Reshaping a minibinder against RimM

We started from a 72-residue helical minibinder, modelled with its second and third helices lying across the strands and an adjoining loop of its target, the ribosome maturation factor RimM from Alphaproteobacteria. None of these binders was made or assayed, so every structure and effect on binding here is a computed one.

Target: MISKKDDLILVGAISGAKGLKGEVLIKYFAQNPSVFKNYSYIFIGPLRAKYSIDRCTSQKENISVTFNEINDRTEAEKLKGQEIFIEKTQLKDLNEDEWYHQDLIGLKVETLEGKKLGIIKAIYNFGAGDILEIKLTNNKIEMIPFNKDFVLDIILNDKVIISDMDF

Starting binder: MSKYERRFERKREELRKALAEKGVEDYPEGTLDGFTNVFAIIEEKAGTEYTEEEYKEVMAKAFKLMLAYLNR

Structure prediction before any mutation:
């Protein structure tokens, strides 16, 4: 279980100020910057100060944002270089698959033949794909790709069926 | 540059070098950042959710899986 004091996820950084009315430019660290449009608030800097997003514009790699709390360039410039975080719960609003992944933790892992392999301990997203961490019945830890080649079926509240493969 | 950002950049550069040592230097934009984030999460679990042996095993398996993923 993720510690509550470590529930914040690094998603980007402030690259600079834009214009005179407190707009900032953001470098988003994940593959799909368009999801940034759906955040209503973020946390910035070492103090994790909360800011409410007023307007967000996203074009390919370029994201610009205004905040309800910031109305001039001087304040926006103080944010330059600071890191941007979100709460894990904010992923639920942005990505049904991410909420779905959290629901998988603790499910049984079996083969198509019904061989019991273990339980899902964690799911990691590394941008180009996802990885399942499985605690096997012998208490060893195994990791497999979370994709259609390896994860054949998901029966919510029950189990995940994976392909039979060498570990 | 913040303390956290410097730590993240250091981890990312270490990972880039490790991949290059294995002959992997060409990969989709954002791949290195995503991998770095995963290793940072696993590292945060060290000493709290993993024994030292489990941590080393998880790190090694994660890196091996990333290599396999990138070489396909």
């Amino acid at each position: 279980m993720i510690s509550k004091k470590d529930d914040l996820i690094l998603v980007g950084a402030i690259s600079g100020a834009k214009g005179l009315k407190g707009e900032v430019l953001i470098k988003y660290f994940a593959q799909n910057p368009s999801v940034f449009k759906n955040y209503s608030y973020i946390f910035i800097g070492p103090l994790r100060a909360k800011y409410s997003i007023d307007r967000c514009t996203s074009q390919k790699e370029n994201i610009s944002v205004t905040f309800n709390e910031i109305n001039d360039r001087t304040e926006a410039e103080k944010l330059k270089g600071q890191e941007i975080f979100i709460e894990k719960t904010q992923l639920k609003d942005l990505n049904e698959d991410e909420w779905y992944h959290q629901d998988l933790i603790g499910l049984k892992v079996e083969t198509l033949e019904g061989k019991k392999l273990g339980i899902i301990k964690a799911i990691y997203n590394f941008g180009a794909g996802d990885i399942l961490e499985i605690k096997l019945t012998n208490n060893k830890i195994e990791m497999i790709p979370f994709n259609k080649d390896f994860v054949l079926d998901i029966i919510l509240n029950d189990k995940v069926i994976i392909s039979d493969m060498d570990f | 540059m913040s303390k956290y950002e410097r730590r993240f950049e250091r981890k990312r550069e270490e990972l880039r070098k490790a991949l290059a040592e294995k002959g992997v230097e060409d990969y989709p934009e954002g791949t290195l950042d995503g991998f770095t984030n995963v290793f940072a999460i696993i590292e945060e679990k060290a000493g709290t959710e993993y024994t030292e042996e489990e941590y080393k095993e998880v790190m090694a398996k994660a890196f091996k899986l990333m290599l396999a993923y990138l070489n396909r």

On helix 2, the binder's F35, V38, I41 and I42 covered the target's Y124 and F126. From the following loop, binder K45 and Y50 hydrogen-bonded to Y124. Helix 3 ran along target residues I141 to P145 and ended with binder Y69 against F126 and A128. A script chose swaps in the binder, and each variant was compared with the baseline, the best design up to that point.

Variant 1. In K45M+K61I, two lysines became hydrophobic. K45 had hydrogen-bonded to the target's Y124, while K61 had lain along I141 to M143, forming a salt bridge with E142. The calculation disfavored the pair, and it was dropped. No reliable pose emerged. Neither replacement could make those polar bonds, a plausible cause, though the two losses could not be separated.

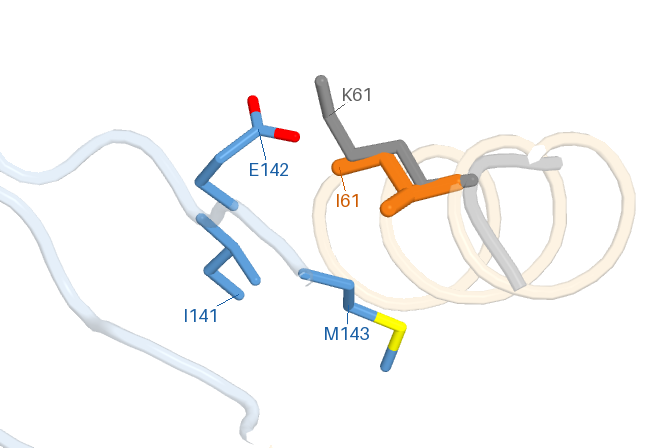
K61I, overlaid on the baseline pose by target I141, E142 and M143, with the old side chain gray, the new one orange and target residues blue. In every panel, a dashed line is a polar contact in that particular model; some don't hold up in repeat predictions, and the text doesn't count them.

Variant 2. S2I+E29Y changed two residues that had no regular contact with the target. Predicted binding was essentially unchanged, and the baseline stayed. I2 remained off the interface and Y29 only grazed the target's K80, probably too little to matter.

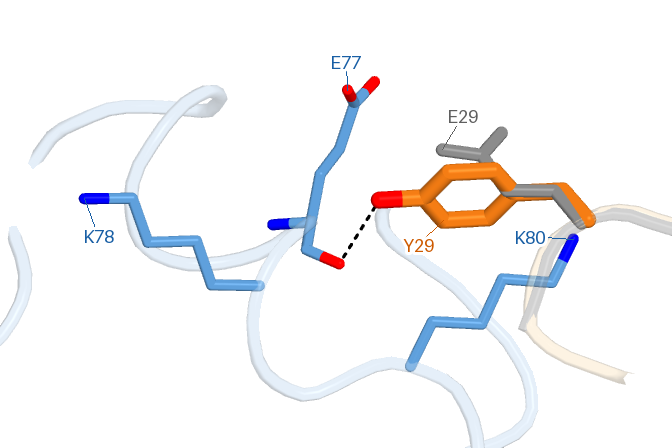
E29Y near target E77, K78 and K80.

Variant 3. Y4V shrank a helix 1 side chain that made no lasting contact with RimM. By the model, it was about as likely to bind as the baseline, which we kept. The variant could not be placed with confidence, however, so this was weak evidence of tolerance.

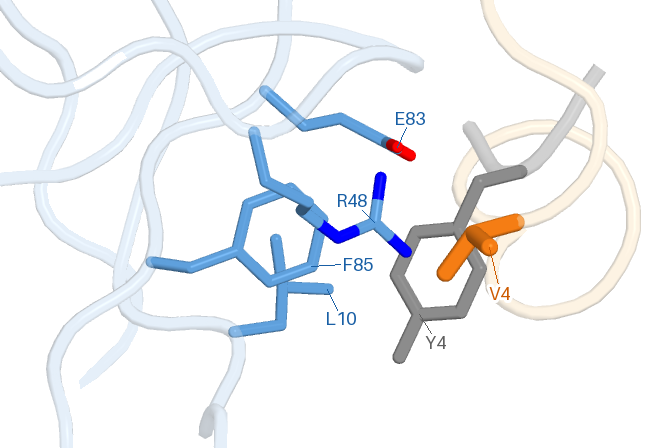
Y4V, overlaid on the baseline pose, with target L10, R48, E83 and F85.

Variant 4. E57D+A62L altered helix 3, where E57 had brushed the target's K140 and I141, and A62 had rested against M143. The pair was expected to enhance affinity greatly and became the baseline. D57 only grazed I141, as L62 did I131 and M143. But the binder shifted: its Y50 reached I141, and its K61 traded packing against I141 and M143 for a hydrogen bond to the I141 backbone. This reseating may explain the gain, which neither swap could claim alone.

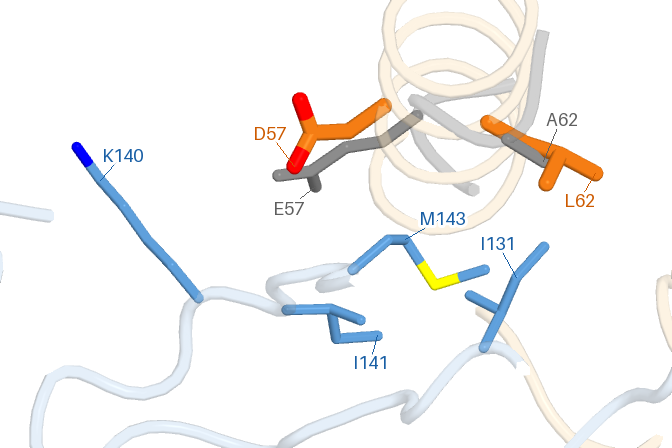
E57D and A62L beside target I131, K140, I141 and M143.

Variant 5. Next came E49A+D57H+K61E+Y69E. The old residues had made, respectively, a backbone hydrogen bond with the target's K121, light contact with I141, bonds to I141 and E142, and packing against F126. Predicted binding was reduced, so the baseline held. A49 lost its contact, E69 still met F126, and H57 gained hydrogen bonds to E142 and the I141 backbone. E61, though, put a negative charge beside E142, and repulsion in place of a salt bridge was a likely contributor.

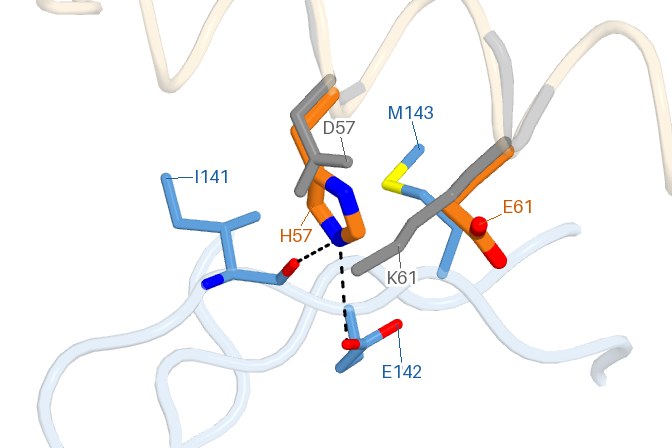
K61E and D57H facing target I141, E142 and M143.

Variant 6. In V38T+K45R+E49K+T51S, V38 had nestled against the target's Y124 and F126, K45 had bonded to Y124, and E49 to K121 through the backbone. T51 had stood clear. The calculation strongly disfavored this set, and we left it behind. With no trustworthy pose, the causes were uncertain, but a hydroxyl among aromatic rings and a new positive charge near K121 were both suspects.

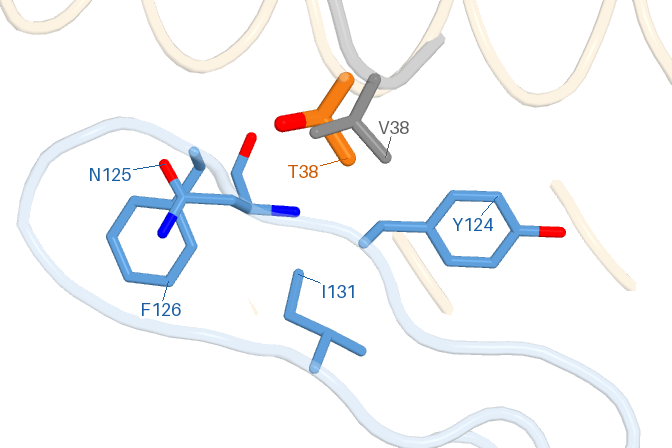
V38T, overlaid on the baseline pose, with target Y124, N125, F126 and I131.

Variant 7. G34K+Y50F replaced a glycine that skimmed the target's N125 and F126, and a tyrosine that hydrogen-bonded to Y124 and E133 while leaning on E133 and I141. The variant was much less likely to bind, by the model, and was discarded. K34 met the target's G127 and the pose moved, bringing binder F39 and M66 onto F126 but loosening contacts with K121, E142 and I144. F50 kept its packing without the hydrogen bonds. Either the added bulk or the missing hydroxyl could have hurt.

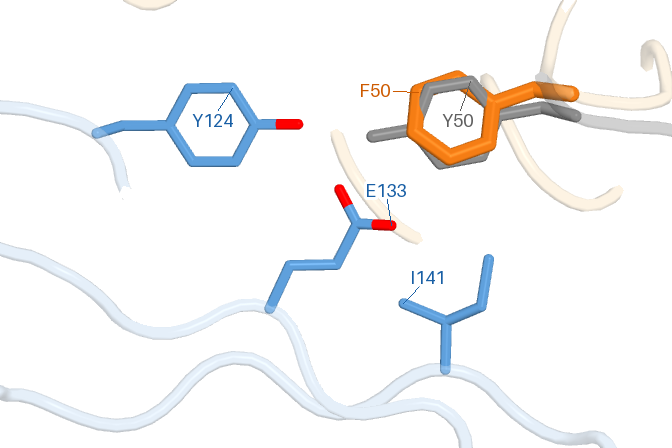
Y50F beside target Y124, E133 and I141.

Variant 8. Y50V alone changed that same tyrosine, with its hydrogen bonds to the target's Y124 and E133. Predicted binding fell sharply, and Y50 stayed. The model found no convincing placement, presumably because valine offered neither the hydroxyl nor the reach of the ring.

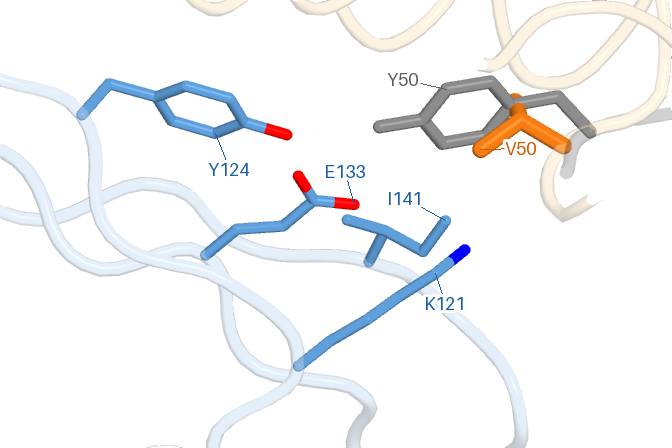
Y50V, overlaid on the baseline pose, with target K121, Y124, E133 and I141.

Variant 9. Y50F by itself removed only the hydroxyl that had linked the binder to the target's Y124 and E133. It was expected to reduce affinity and was not kept. The ring still lay against E133 and I141, but the hydrogen bonds went, along with the binder's contacts to K121 and I144. Since valine had fared worse, both ring and hydroxyl appeared to contribute.

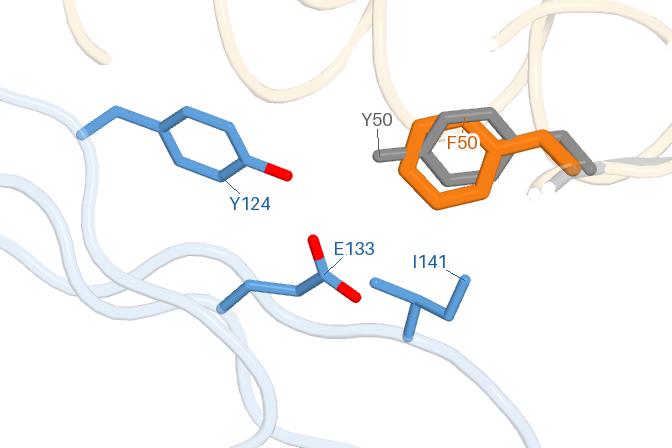
Y50F on its own, with target Y124, E133 and I141.

Variant 10. F35V+E49M changed the phenylalanine resting on the target's F126 and the glutamate with a backbone bond to K121. This pair was heavily disfavored by the calculation, leaving the baseline in place. No dependable pose resulted. Losing contact between the aromatic rings was a reasonable explanation, although E49M might have shared the blame.

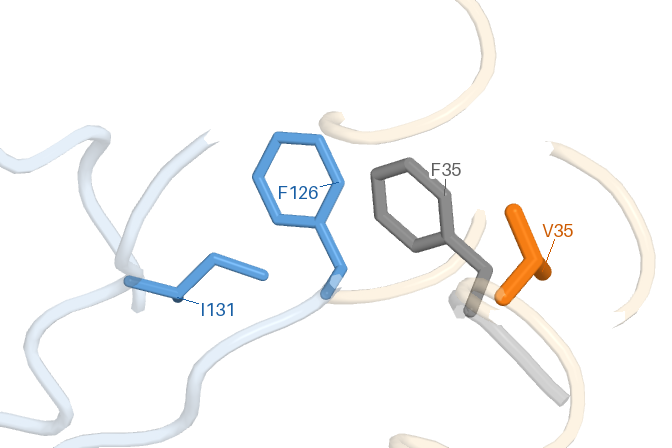
F35V, overlaid on the baseline pose, near target F126 and I131.

Variant 11. L65F enlarged a helix 3 residue seated among the target's I131, M143, I144 and P145. Predicted binding was improved, and we carried the swap forward. F65 retained those contacts and also reached F126, so the larger ring probably filled this hydrophobic patch more completely. Elsewhere, binder D57 gained a hydrogen bond to the I141 backbone, Y50 shifted its packing from E133 and I141 to K121, and E49 lost its bond to K121.

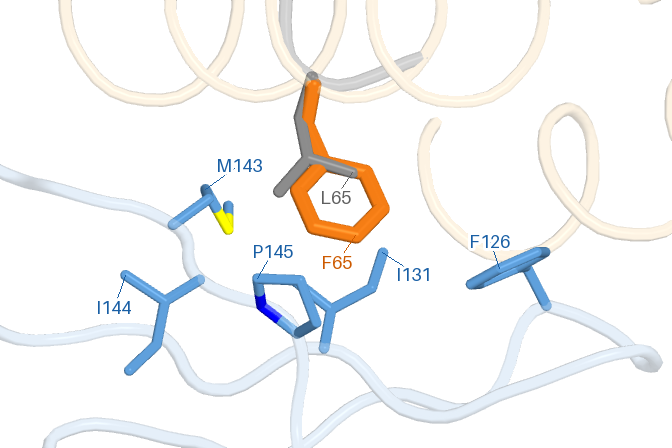
L65F among target F126, I131, M143, I144 and P145.

Variant 12. In E5N+I41E, E5 had just reached the target's K78, and I41 had lain against E83 and Y124. The expected affinity was about the same, so neither swap was adopted here. N5 made no contact, while E41 stayed on Y124 and formed a salt bridge with the target's K27. Binder K45 also settled against Y124, but binder D33 and N37 lost hold of K80 and G81. Gains and losses may have cancelled.

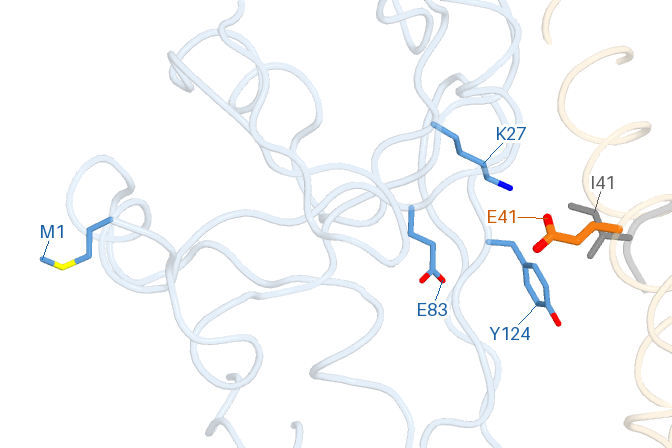
I41E with target M1, K27, E83 and Y124.

Variant 13. I41L+Y69N changed the isoleucine against the target's E83 and Y124 and the tyrosine against F126. By the model, binding became far less likely, and the baseline stood. L41 scarcely reached Y124, and N69 still met F126 with a much smaller side chain. Poorer coverage of these rings was a likely cause. The contacts with K80 and G81 also went, but variant 12 had tolerated that.

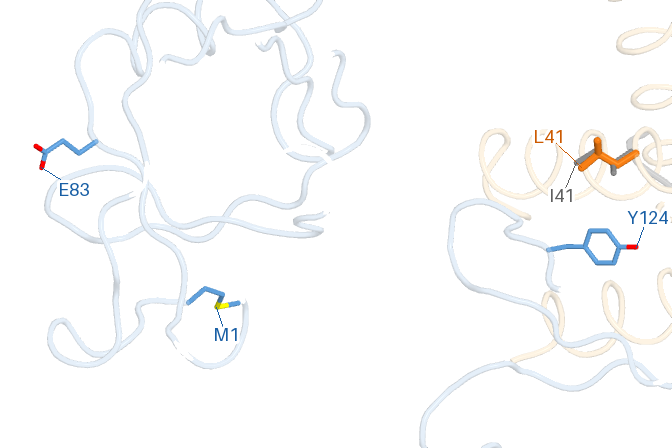
I41L near target M1, E83 and Y124.

Variant 14. Y4F+G34I+E44R+Y69F ranged widely. Y4 had by now been resting on the target's Q82 and Y69 on F126, while G34 had skimmed N125 and F126, and E44 the target's P46. The set was expected to reduce affinity severely and was rejected. The complex could not be modelled reliably. Isoleucine may have crowded the space left by glycine, as lysine might have in variant 7, but position 34 was never changed alone.

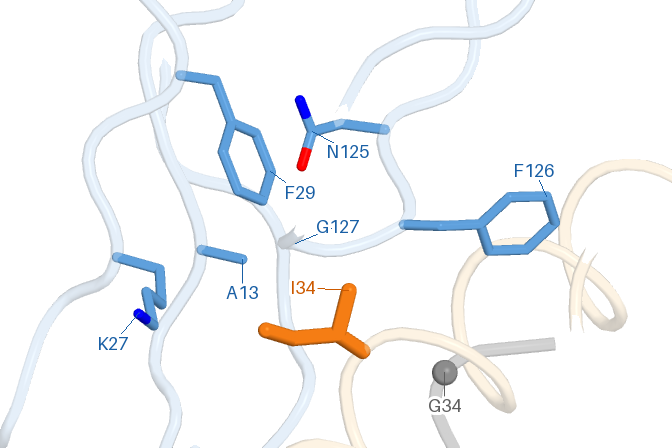
G34I with target A13, K27, F29, N125, F126 and G127.

Variant 15. Y69H put a different ring where tyrosine had met the target's F126. The calculation disfavored it, so tyrosine remained. H69 still touched F126, though the binder lost contacts farther away, with K80, G81 and E83. A smaller, more polar ring may have steadied this end of the interface less well.

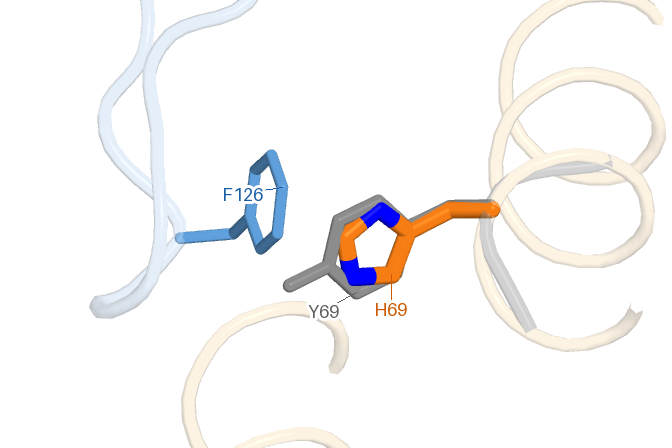
Y69H beside target F126.

Variant 16. In E25T+T36V+I41L+F65L, the first two positions had been away from the target. I41 had touched its E83 and Y124, and F65 had spanned the hydrophobic patch from F126 to P145. Predicted binding was greatly reduced, and nothing was retained. T25 and V36 made no contact, L41 kept only Y124, and L65 lost F126. The pose shifted, restoring some earlier contacts of binder E49 and Y50 but leaving K80 and G81. Undoing L65F probably accounted for part of the drop.

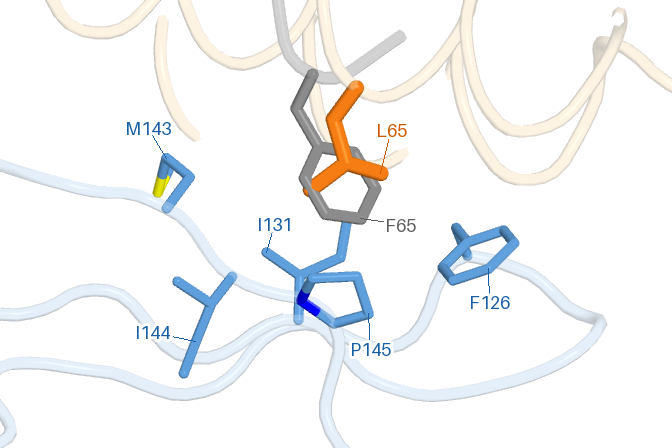
F65L among target F126, I131, M143, I144 and P145.

Variant 17. D33N+N37S+K45L+F65M changed a salt bridge partner of the target's K80, a neighbor of G81, a hydrogen bond donor to Y124 and the ring in the hydrophobic patch. The model made this variant much less likely to bind, and it went no further. Its placement was uncertain. Giving up polar bonds and aromatic bulk together plausibly cost too much, with no single swap clearly responsible.

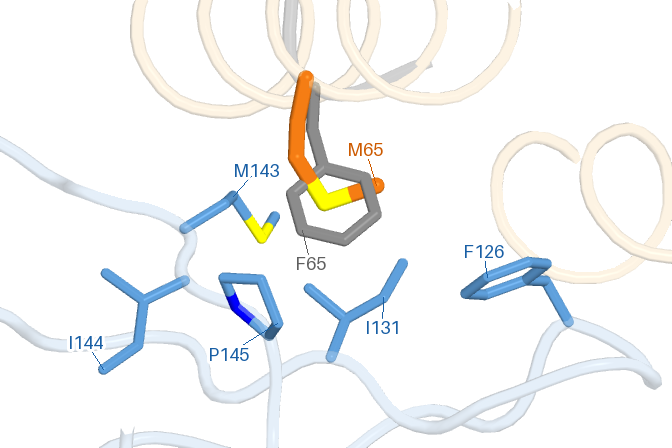
F65M, overlaid on the baseline pose, with target F126, I131, M143, I144 and P145.

Variant 18. E5N+A40L+I41E+A46P revisited E5, lightly touching the target's K78, and I41, against E83 and Y124, and added swaps at two alanines off the interface. The calculation favored it, making it the baseline. N5, L40 and P46 made no steady contact, and E41 lay against Y124, close to the like-charged E83. Binder K45 gained packing with Y124, and binder E49 a salt bridge with K121. Because E5N+I41E had been neutral, A40L or A46P seemed to matter, perhaps by steadying helix 2 or the following loop. Their own contacts did not explain the gain.

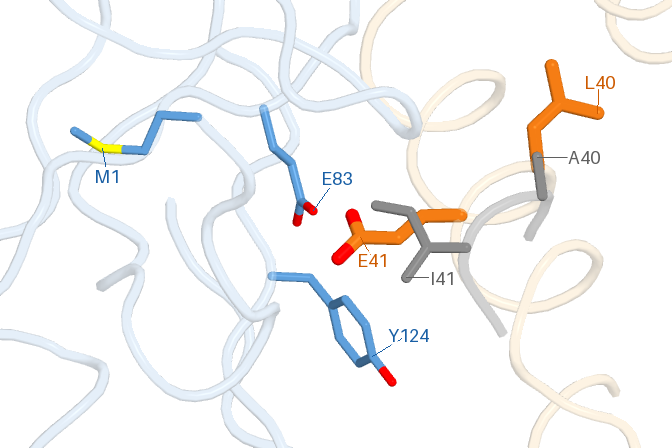
I41E and A40L with target M1, E83 and Y124.

Variant 19. F35V, now alone, shortened the side chain lying against the target's F126. It was expected to reduce affinity drastically, and F35 was kept. As in variant 10, no credible pose emerged, suggesting that valine was too short to replace the ring's contact with F126.

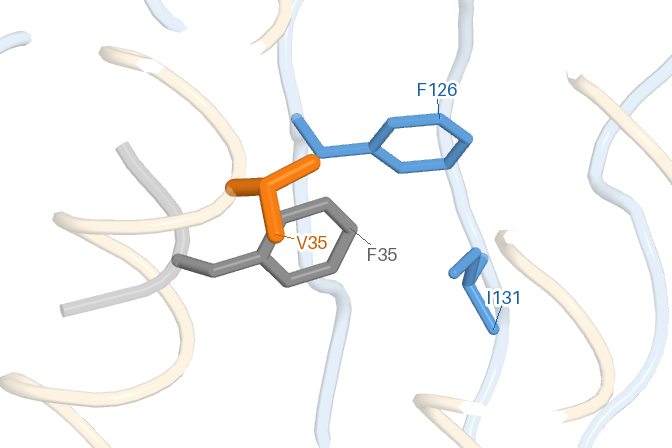
F35V on its own, near target F126 and I131.

The best design was variant 18, carrying E5N+A40L+I41E+A46P+E57D+A62L+L65F. Its predicted binding was far better than that of the start, and its interface was modelled with confidence.

Final binder: MSKYNRRFERKREELRKALAEKGVEDYPEGTLDGFTNVFLEIEEKPGTEYTEEEYKDVMAKLFKFMLAYLNR

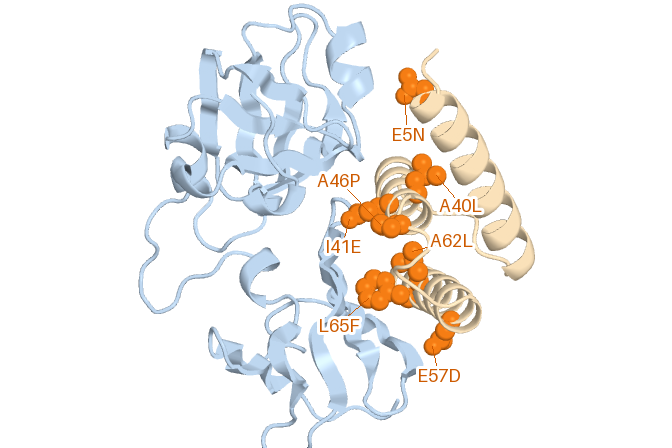
The final complex, with the target pale blue, the binder pale orange and side chains that differ from the start as orange spheres.

So what did RimM want? The predictions favored aromatic rings around its F126: phenylalanine at binder position 35, tyrosine at 69, and phenylalanine at 65, which also covered the target's I131 and M143 to P145. At the target's Y124 and E133, they favored binder Y50 with its hydroxyl intact. Single swaps supported each of these choices.

Less directly, they favored keeping binder V38, I42 and K45 against the target's Y124, and pairing opposite charges: binder K61 with E142, E49 with K121 and E54 with K135. D57 with L62 suited helix 3, and L40 with P46 accompanied the last gain, while position 41 accepted isoleucine or glutamate. The changes to avoid, by these calculations, were shrinking the aromatic residues or removing Y50's hydroxyl and, more tentatively, adding bulk at 34, putting leucine at 41 or placing an acid at 61.